# A nanobody against a BrnT family toxin

The binder covers a patch of strands and loops on a BrnT family toxin from Pseudomonadota. The strands offer aromatic and aliphatic side chains, with an exposed tryptophan and charged residues in the adjoining loops.

Target sequence: MEISFDPAKSERNVRERGLPFTMAREFEWDSAVIEEDVRVDYGERRYCAFGYIAVRLFALVFTPRAGKIHVISLRKANSREVKRYAET

Starting nanobody: QVQLVESGGGLVQSGDSLRLSCTASGRTVSFNLMGWYRQAPGKRRELVADIFINGTTFYADSVKGRFTISRDNTKDTVYLQMNSLKPEDTAVYYCNASNFNRGLDYWGKGTQVTVSS

The predicted pose of the binder on its target:
Amino acid sequence: MEISFDPAKSERNVRERGLPFTMAREFEWDSAVIEEDVRVDYGERRYCAFGYIAVRLFALVFTPRAGKIHVISLRKANSREVKRYAET
Amino acid sequence: QVQLVESGGGLVQSGDSLRLSCTASGRTVSFNLMGWYRQAPGKRRELVADIFINGTTFYADSVKGRFTISRDNTKDTVYLQMNSLKPEDTAVYYCNASNFNRGLDYWGKGTQVTVSS
């Protein structure tokens, strides 16, 4: 899967969470749950997807670009979000 | 190869409705995202609406409340119901479909929608 991202944001995410944005290449889109878009300025859209990377559920904030995704944020899903995902 | 085929465009009067459809043909893959873009003469192509495989939708502000996007995943088809059409909706409408896992992005050839006052 092709992804793009701001390298400085990925490096910050590694420092703060231990999660390089390159992990998003392994994100399982077919089982992902997309939550309502966070409106972004000037025609660019942001979505939050909950989906697995390996055996763990993650929250991925992204914007779609011509068949690939631009990764904005990546974190582990919390227990409330895991429960909500299981109910869908 | 996958081809996207749009239909349903035409000439209508202000206040009328149209329904666009777009079907993927050829060797099919599931599409994470399908959508409609439009381009008026002298303007940039802009997103009108898109819809994820799970049914989550996004609409441009200029069409909210008037347009409704839907998809039939068993037919690889996306629809755009356009109500209360205005002259400013006049454009070529393009279908788009993407599979993020495979890095695939397809565009239709477009269908003309013309709304007369």

Numbering runs sequentially along each chain, not by an antibody scheme. All structures and binding effects here come from computation, not measurement.

At the outset, the binder's Leu33 in CDR1 rests on target Pro64, CDR2 covers target Ile34, Arg45, Tyr47 and Phe62, and CDR3 spans target Trp29, Pro64, Ala66, Gly67 and Ile69. Each variant is built on the best design so far, the template, and compared with it.

## The CDR3 edge and the Arg45 face

G103S, in CDR3, is disfavored by the calculation. The binder's Gly103 only grazes target Gly67, and with serine the complex has no reliable placement. The loop may need glycine's backbone freedom, though the contacts do not show this.

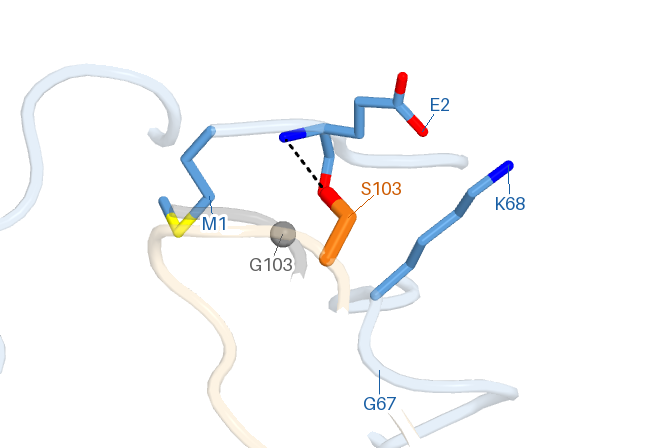
G103S near target Gly67 and Lys68, with the old side chain gray, the new one orange and target residues blue. Dashes in these pictures mark polar contacts in a single prediction; only those that persist from model to model count as bonds in the text.

F58L, in CDR2, makes the nanobody less likely to bind, by the model. Its Phe58 lies against target Arg45 and Tyr47, whereas the leucine variant cannot be docked with confidence. Leucine is hydrophobic but presumably lacks the flat face that suits a guanidinium group or another ring.

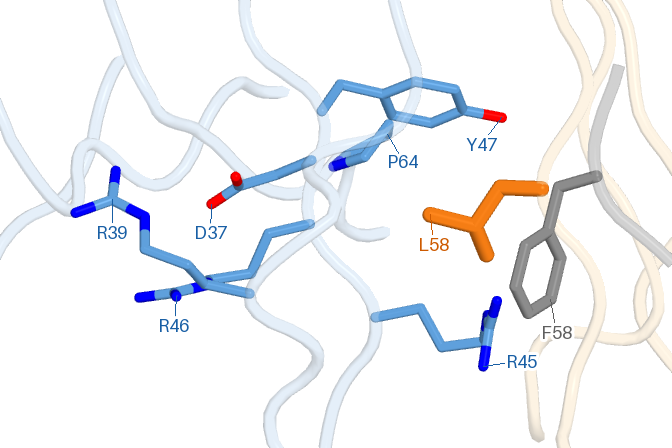
F58L with target Asp37, Arg45 and Tyr47.

Together, F58D and G103S are predicted to be severely damaging, and no dependable pose emerges. The penalty exceeds that of G103S alone, suggesting that a carboxylate cannot replace the binder's ring, even beside target Arg45.

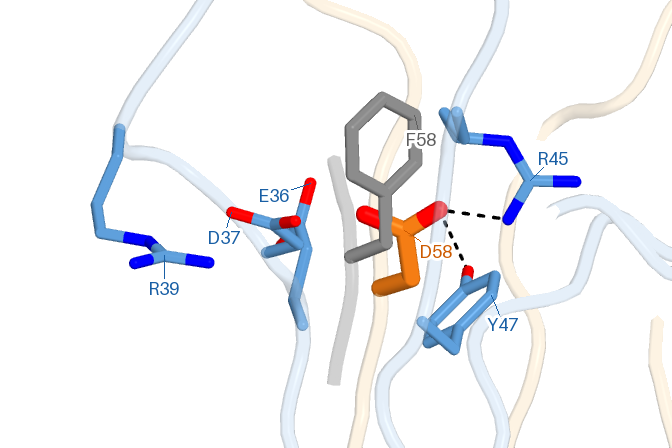
F58D with target Glu36, Asp37, Arg45 and Tyr47.

The calculation strongly disfavors F58I. Here too the packing on target Arg45 and Tyr47 gives way to an uncertain placement, so hydrophobic bulk alone seems insufficient. The starting design remains the template.

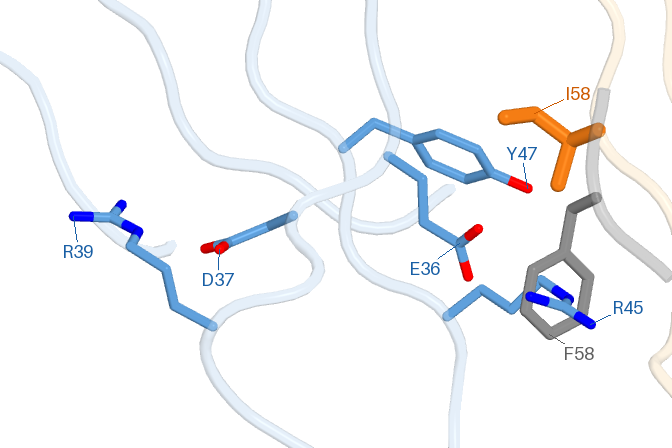
F58I with target Asp37, Arg45 and Tyr47.

## Around Trp29 and Asp30

N32H, in CDR1, is predicted to be advantageous. Asparagine hardly reaches target Trp29 and Asp30, but histidine packs on the first and hydrogen bonds to the second. A polar ring plausibly suits these neighbors because it can do both jobs. The binder's Phe100 also gains contact with target Phe62, and its Asn101 bonds to target Asp30. This variant becomes the template.

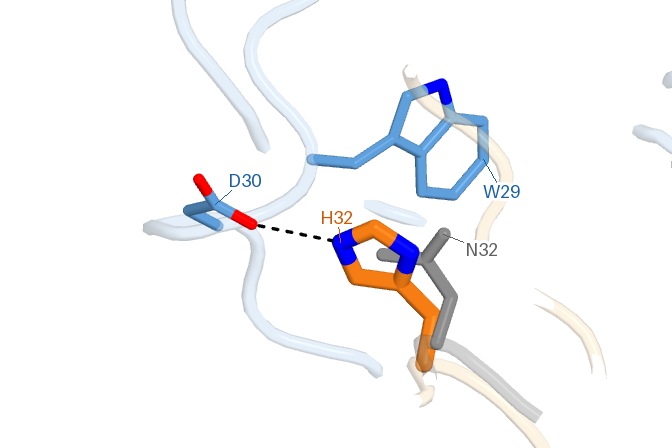
N32H with target Trp29 and Asp30.

F100M, in CDR3, is predicted to be tolerated, with no real change. Methionine keeps phenylalanine's contacts with target Trp29, Pro64 and Ile69 but loses Phe62, while the binder's Thr56 picks up target Glu35. A flexible hydrophobic side chain apparently serves here too. The template keeps Phe100.

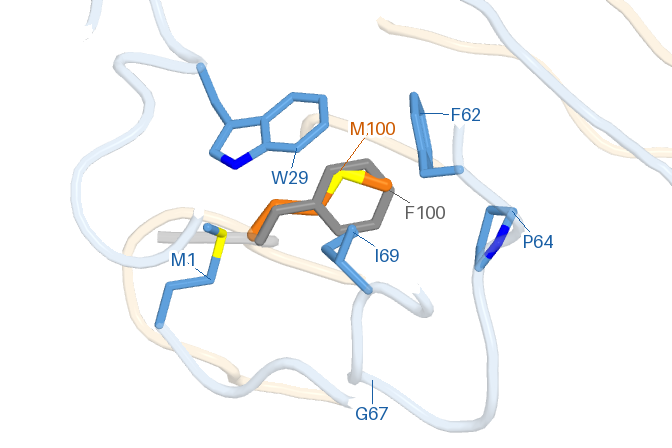
F100M with target Trp29, Phe62, Pro64 and Ile69.

With N101L and G103D in CDR3, binding is much less likely, by the model, and the pose is unresolved. Leucine cannot make the side-chain hydrogen bonds open to Asn101, which bonds to target Asp30 in the template. Aspartate replaces a glycine that already resisted substitution, so either mutation could be responsible.

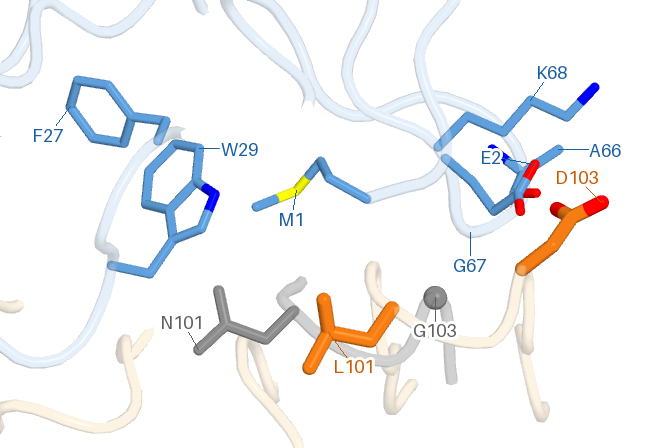
N101L and G103D with target Phe27, Trp29, Gly67 and Lys68.

The calculation is indifferent to N101Q. The longer amide trades the hydrogen bond to target Asp30 for one to the Trp29 backbone and packs on both residues, while the binder's Phe58 loses target Tyr47. Either amide seems able to find a partner on this loop. Asn101 stays.

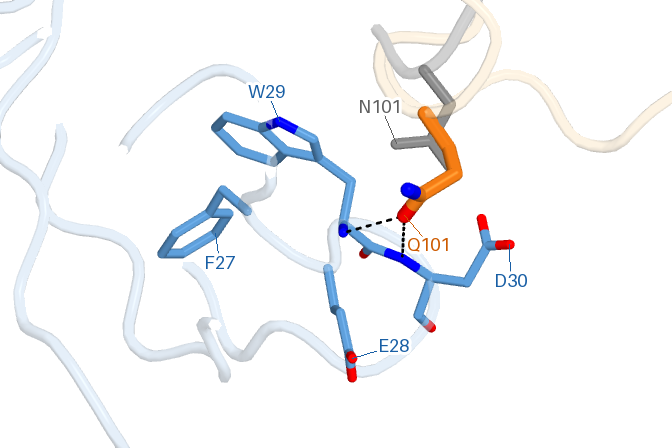
N101Q with target Phe27, Glu28, Trp29 and Asp30.

## The strand face and its flanking loops

The CDR2 pair D50S and N54S is heavily disfavored by the calculation. In the template, the binder's Asp50 forms a salt bridge with target Arg45 and a hydrogen bond with Tyr47, and its Asn54 packs on target Ile34 and bonds to that backbone. The variant has no trustworthy pose. Serine is uncharged and probably too short for these roles, but the two mutations cannot be separated.

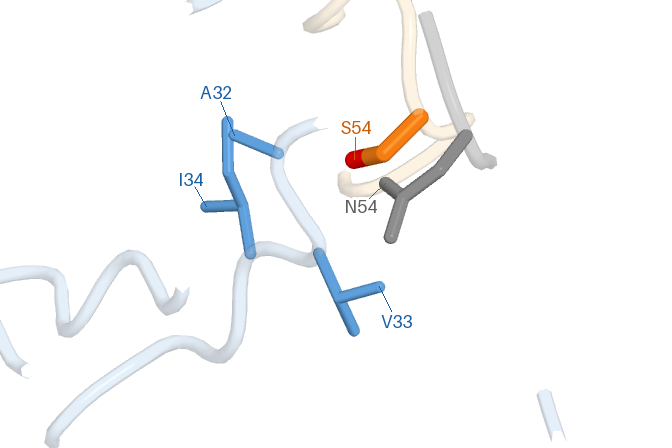
N54S with target Ala32, Val33 and Ile34.

Combining F58Y in CDR2 with D105N in CDR3 makes binding more likely, by the model. The binder's Tyr58 keeps target Arg45 but gives up Asp37 and Tyr47. Its Asn105 still packs on target Gly67, without aspartate's backbone hydrogen bond or Ala66 contact.

Elsewhere, the binder's Thr56 gains target Tyr47 and its Asn101 bonds to the Trp29 backbone, while its Asp50 loses Tyr47 and its Phe100 loses Phe62 and Pro64. These contacts do not readily explain the gain, and neither mutation can be credited alone. Both enter the template.

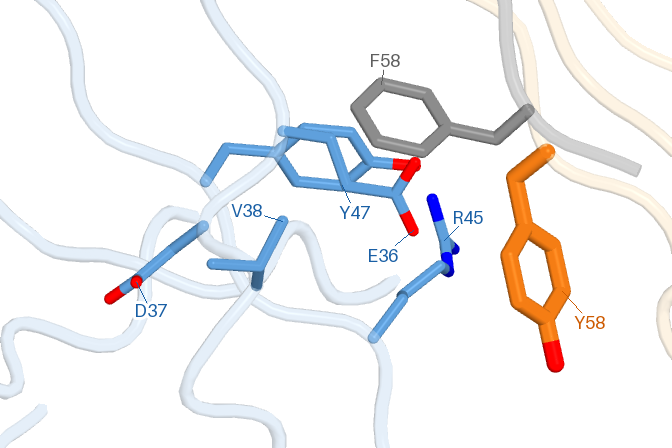
F58Y with target Asp37, Arg45 and Tyr47.

S30R in CDR1 with T56V in CDR2 is favored by the calculation. The binder's Ser30 has no lasting contact, whereas arginine packs on target Asp30 and hydrogen bonds to its backbone. Valine packs on target Tyr47 as threonine did, with a methyl in place of the hydroxyl. Added reach, a less polar contact or both may help, and the pair is carried forward.

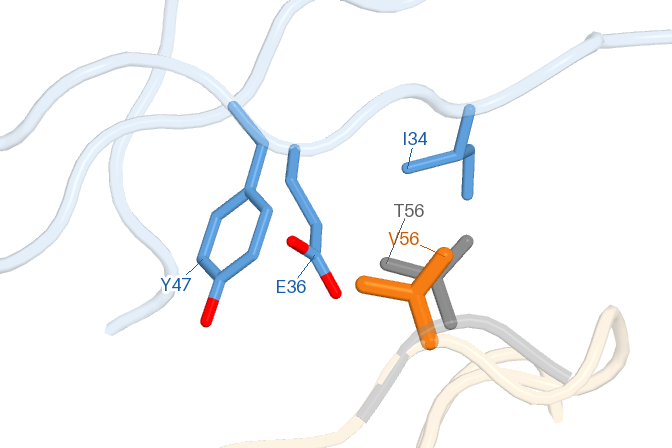
T56V with target Ile34, Glu36 and Tyr47.

R30M with the CDR3 mutation S98Y is predicted to be damaging. Methionine still packs on target Asp30 but loses the backbone hydrogen bond. Where the binder's Ser98 only brushed target Gly67, tyrosine packs on Gly67 and Lys68 and bonds to both backbones. Either the loss at position 30 outweighs these additions or tyrosine carries its own cost.

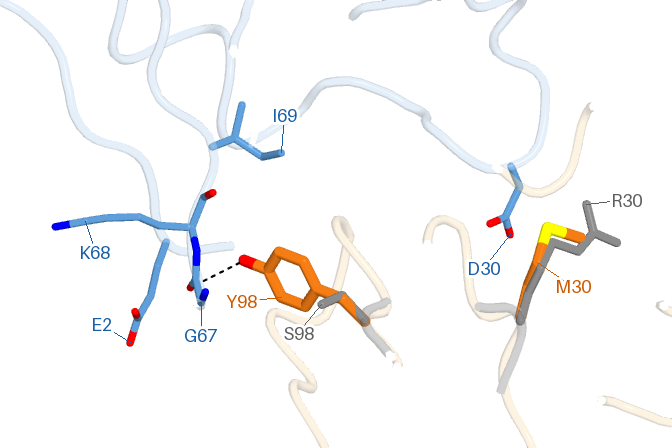
S98Y and R30M with target Asp30, Gly67 and Lys68.

V56Y leaves the nanobody far less likely to bind, by the model. Tyrosine retains valine's contact with target Tyr47, adds packing on Glu35 and Glu36, and hydrogen bonds to the side chain and backbone of Glu36. The contacts do not account for the penalty; perhaps the ring is awkward where the compact threonine and valine both fit.

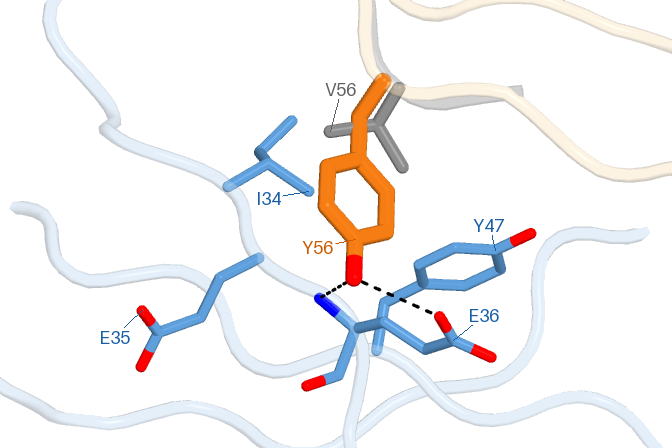
V56Y with target Ile34, Glu35, Glu36 and Tyr47.

## CDR1 and CDR3 on either side of Trp29

H32P is predicted to be highly damaging. Proline scarcely meets target Trp29 and Asp30, forfeiting histidine's packing and hydrogen bond, and may also distort CDR1. The binder's Phe100 gains target Met1, Gly67 and Lys68, evidently without compensating.

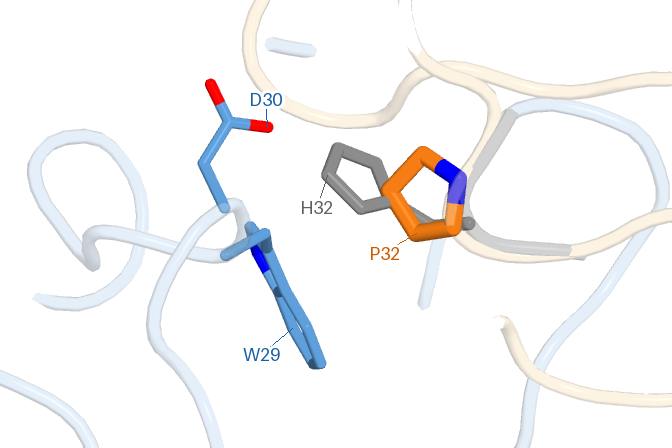
H32P with target Trp29 and Asp30.

Reverting CDR1 with R30S and H32N is strongly disfavored by the calculation. The binder's Ser30 again has no steady partner, and its Asn32 only skims target Trp29. Both hydrogen bonds to target Asp30 disappear, which supports the value of this patch without apportioning it between the positions.

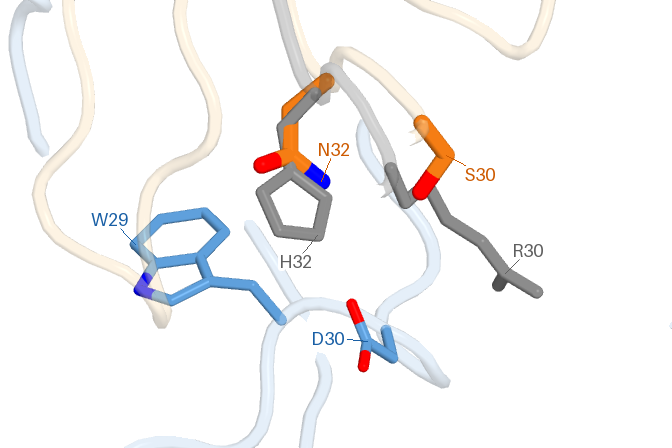
H32N and R30S with target Trp29 and Asp30.

For F100K with N105D, the model makes binding much less likely and offers no firm pose. In the template, the binder's Phe100 packs on target Trp29 and Ile69, and its Asn105 on Gly67. Aspartate was compatible with docking earlier, so a lysine charge on the hydrophobic patch is the likelier cause, though it is not tested alone.

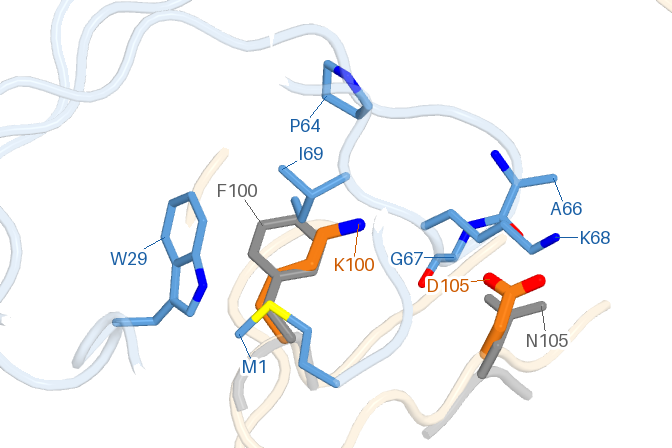
F100K and N105D with target Trp29, Gly67 and Ile69.

## What this surface asks of a binder

The best design carries S30R, N32H, T56V, F58Y and D105N. The calculation favors it greatly over the start, although its predicted interface is only moderately confident.

Final nanobody: QVQLVESGGGLVQSGDSLRLSCTASGRTVRFHLMGWYRQAPGKRRELVADIFINGVTYYADSVKGRFTISRDNTKDTVYLQMNSLKPEDTAVYYCNASNFNRGLNYWGKGTQVTVSS

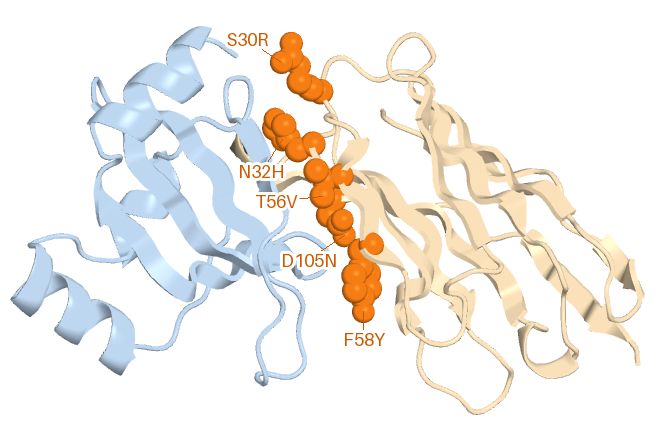
The final complex, with the target pale blue, the binder pale orange and side chains that differ from the start as orange spheres.

At target Trp29 and Asp30, the predictions favor side chains that both pack and hydrogen bond: histidine at binder position 32, an amide at 101 and, less certainly, arginine at 30. Binder position 100 suits a hydrophobic residue, phenylalanine or methionine, against target Trp29 and Ile69.

On the strand face, they favor an aromatic ring at binder position 58 against target Arg45 and a compact residue at 56 against Tyr47. The binder's Asp50 and Asn54 are best kept as partners for target Arg45 and the Ile34 backbone. Its Leu33, on target Pro64, and Phe52, on target Ile34, Tyr47 and Phe62, persist but are never varied. Binder Asn105 on target Gly67 is favored only in company with Tyr58.

The predictions argue against aliphatic or acidic residues at binder position 58, tyrosine at 56, proline at 32, replacing Gly103 and probably lysine at 100. Extra contacts alone do not make a design better.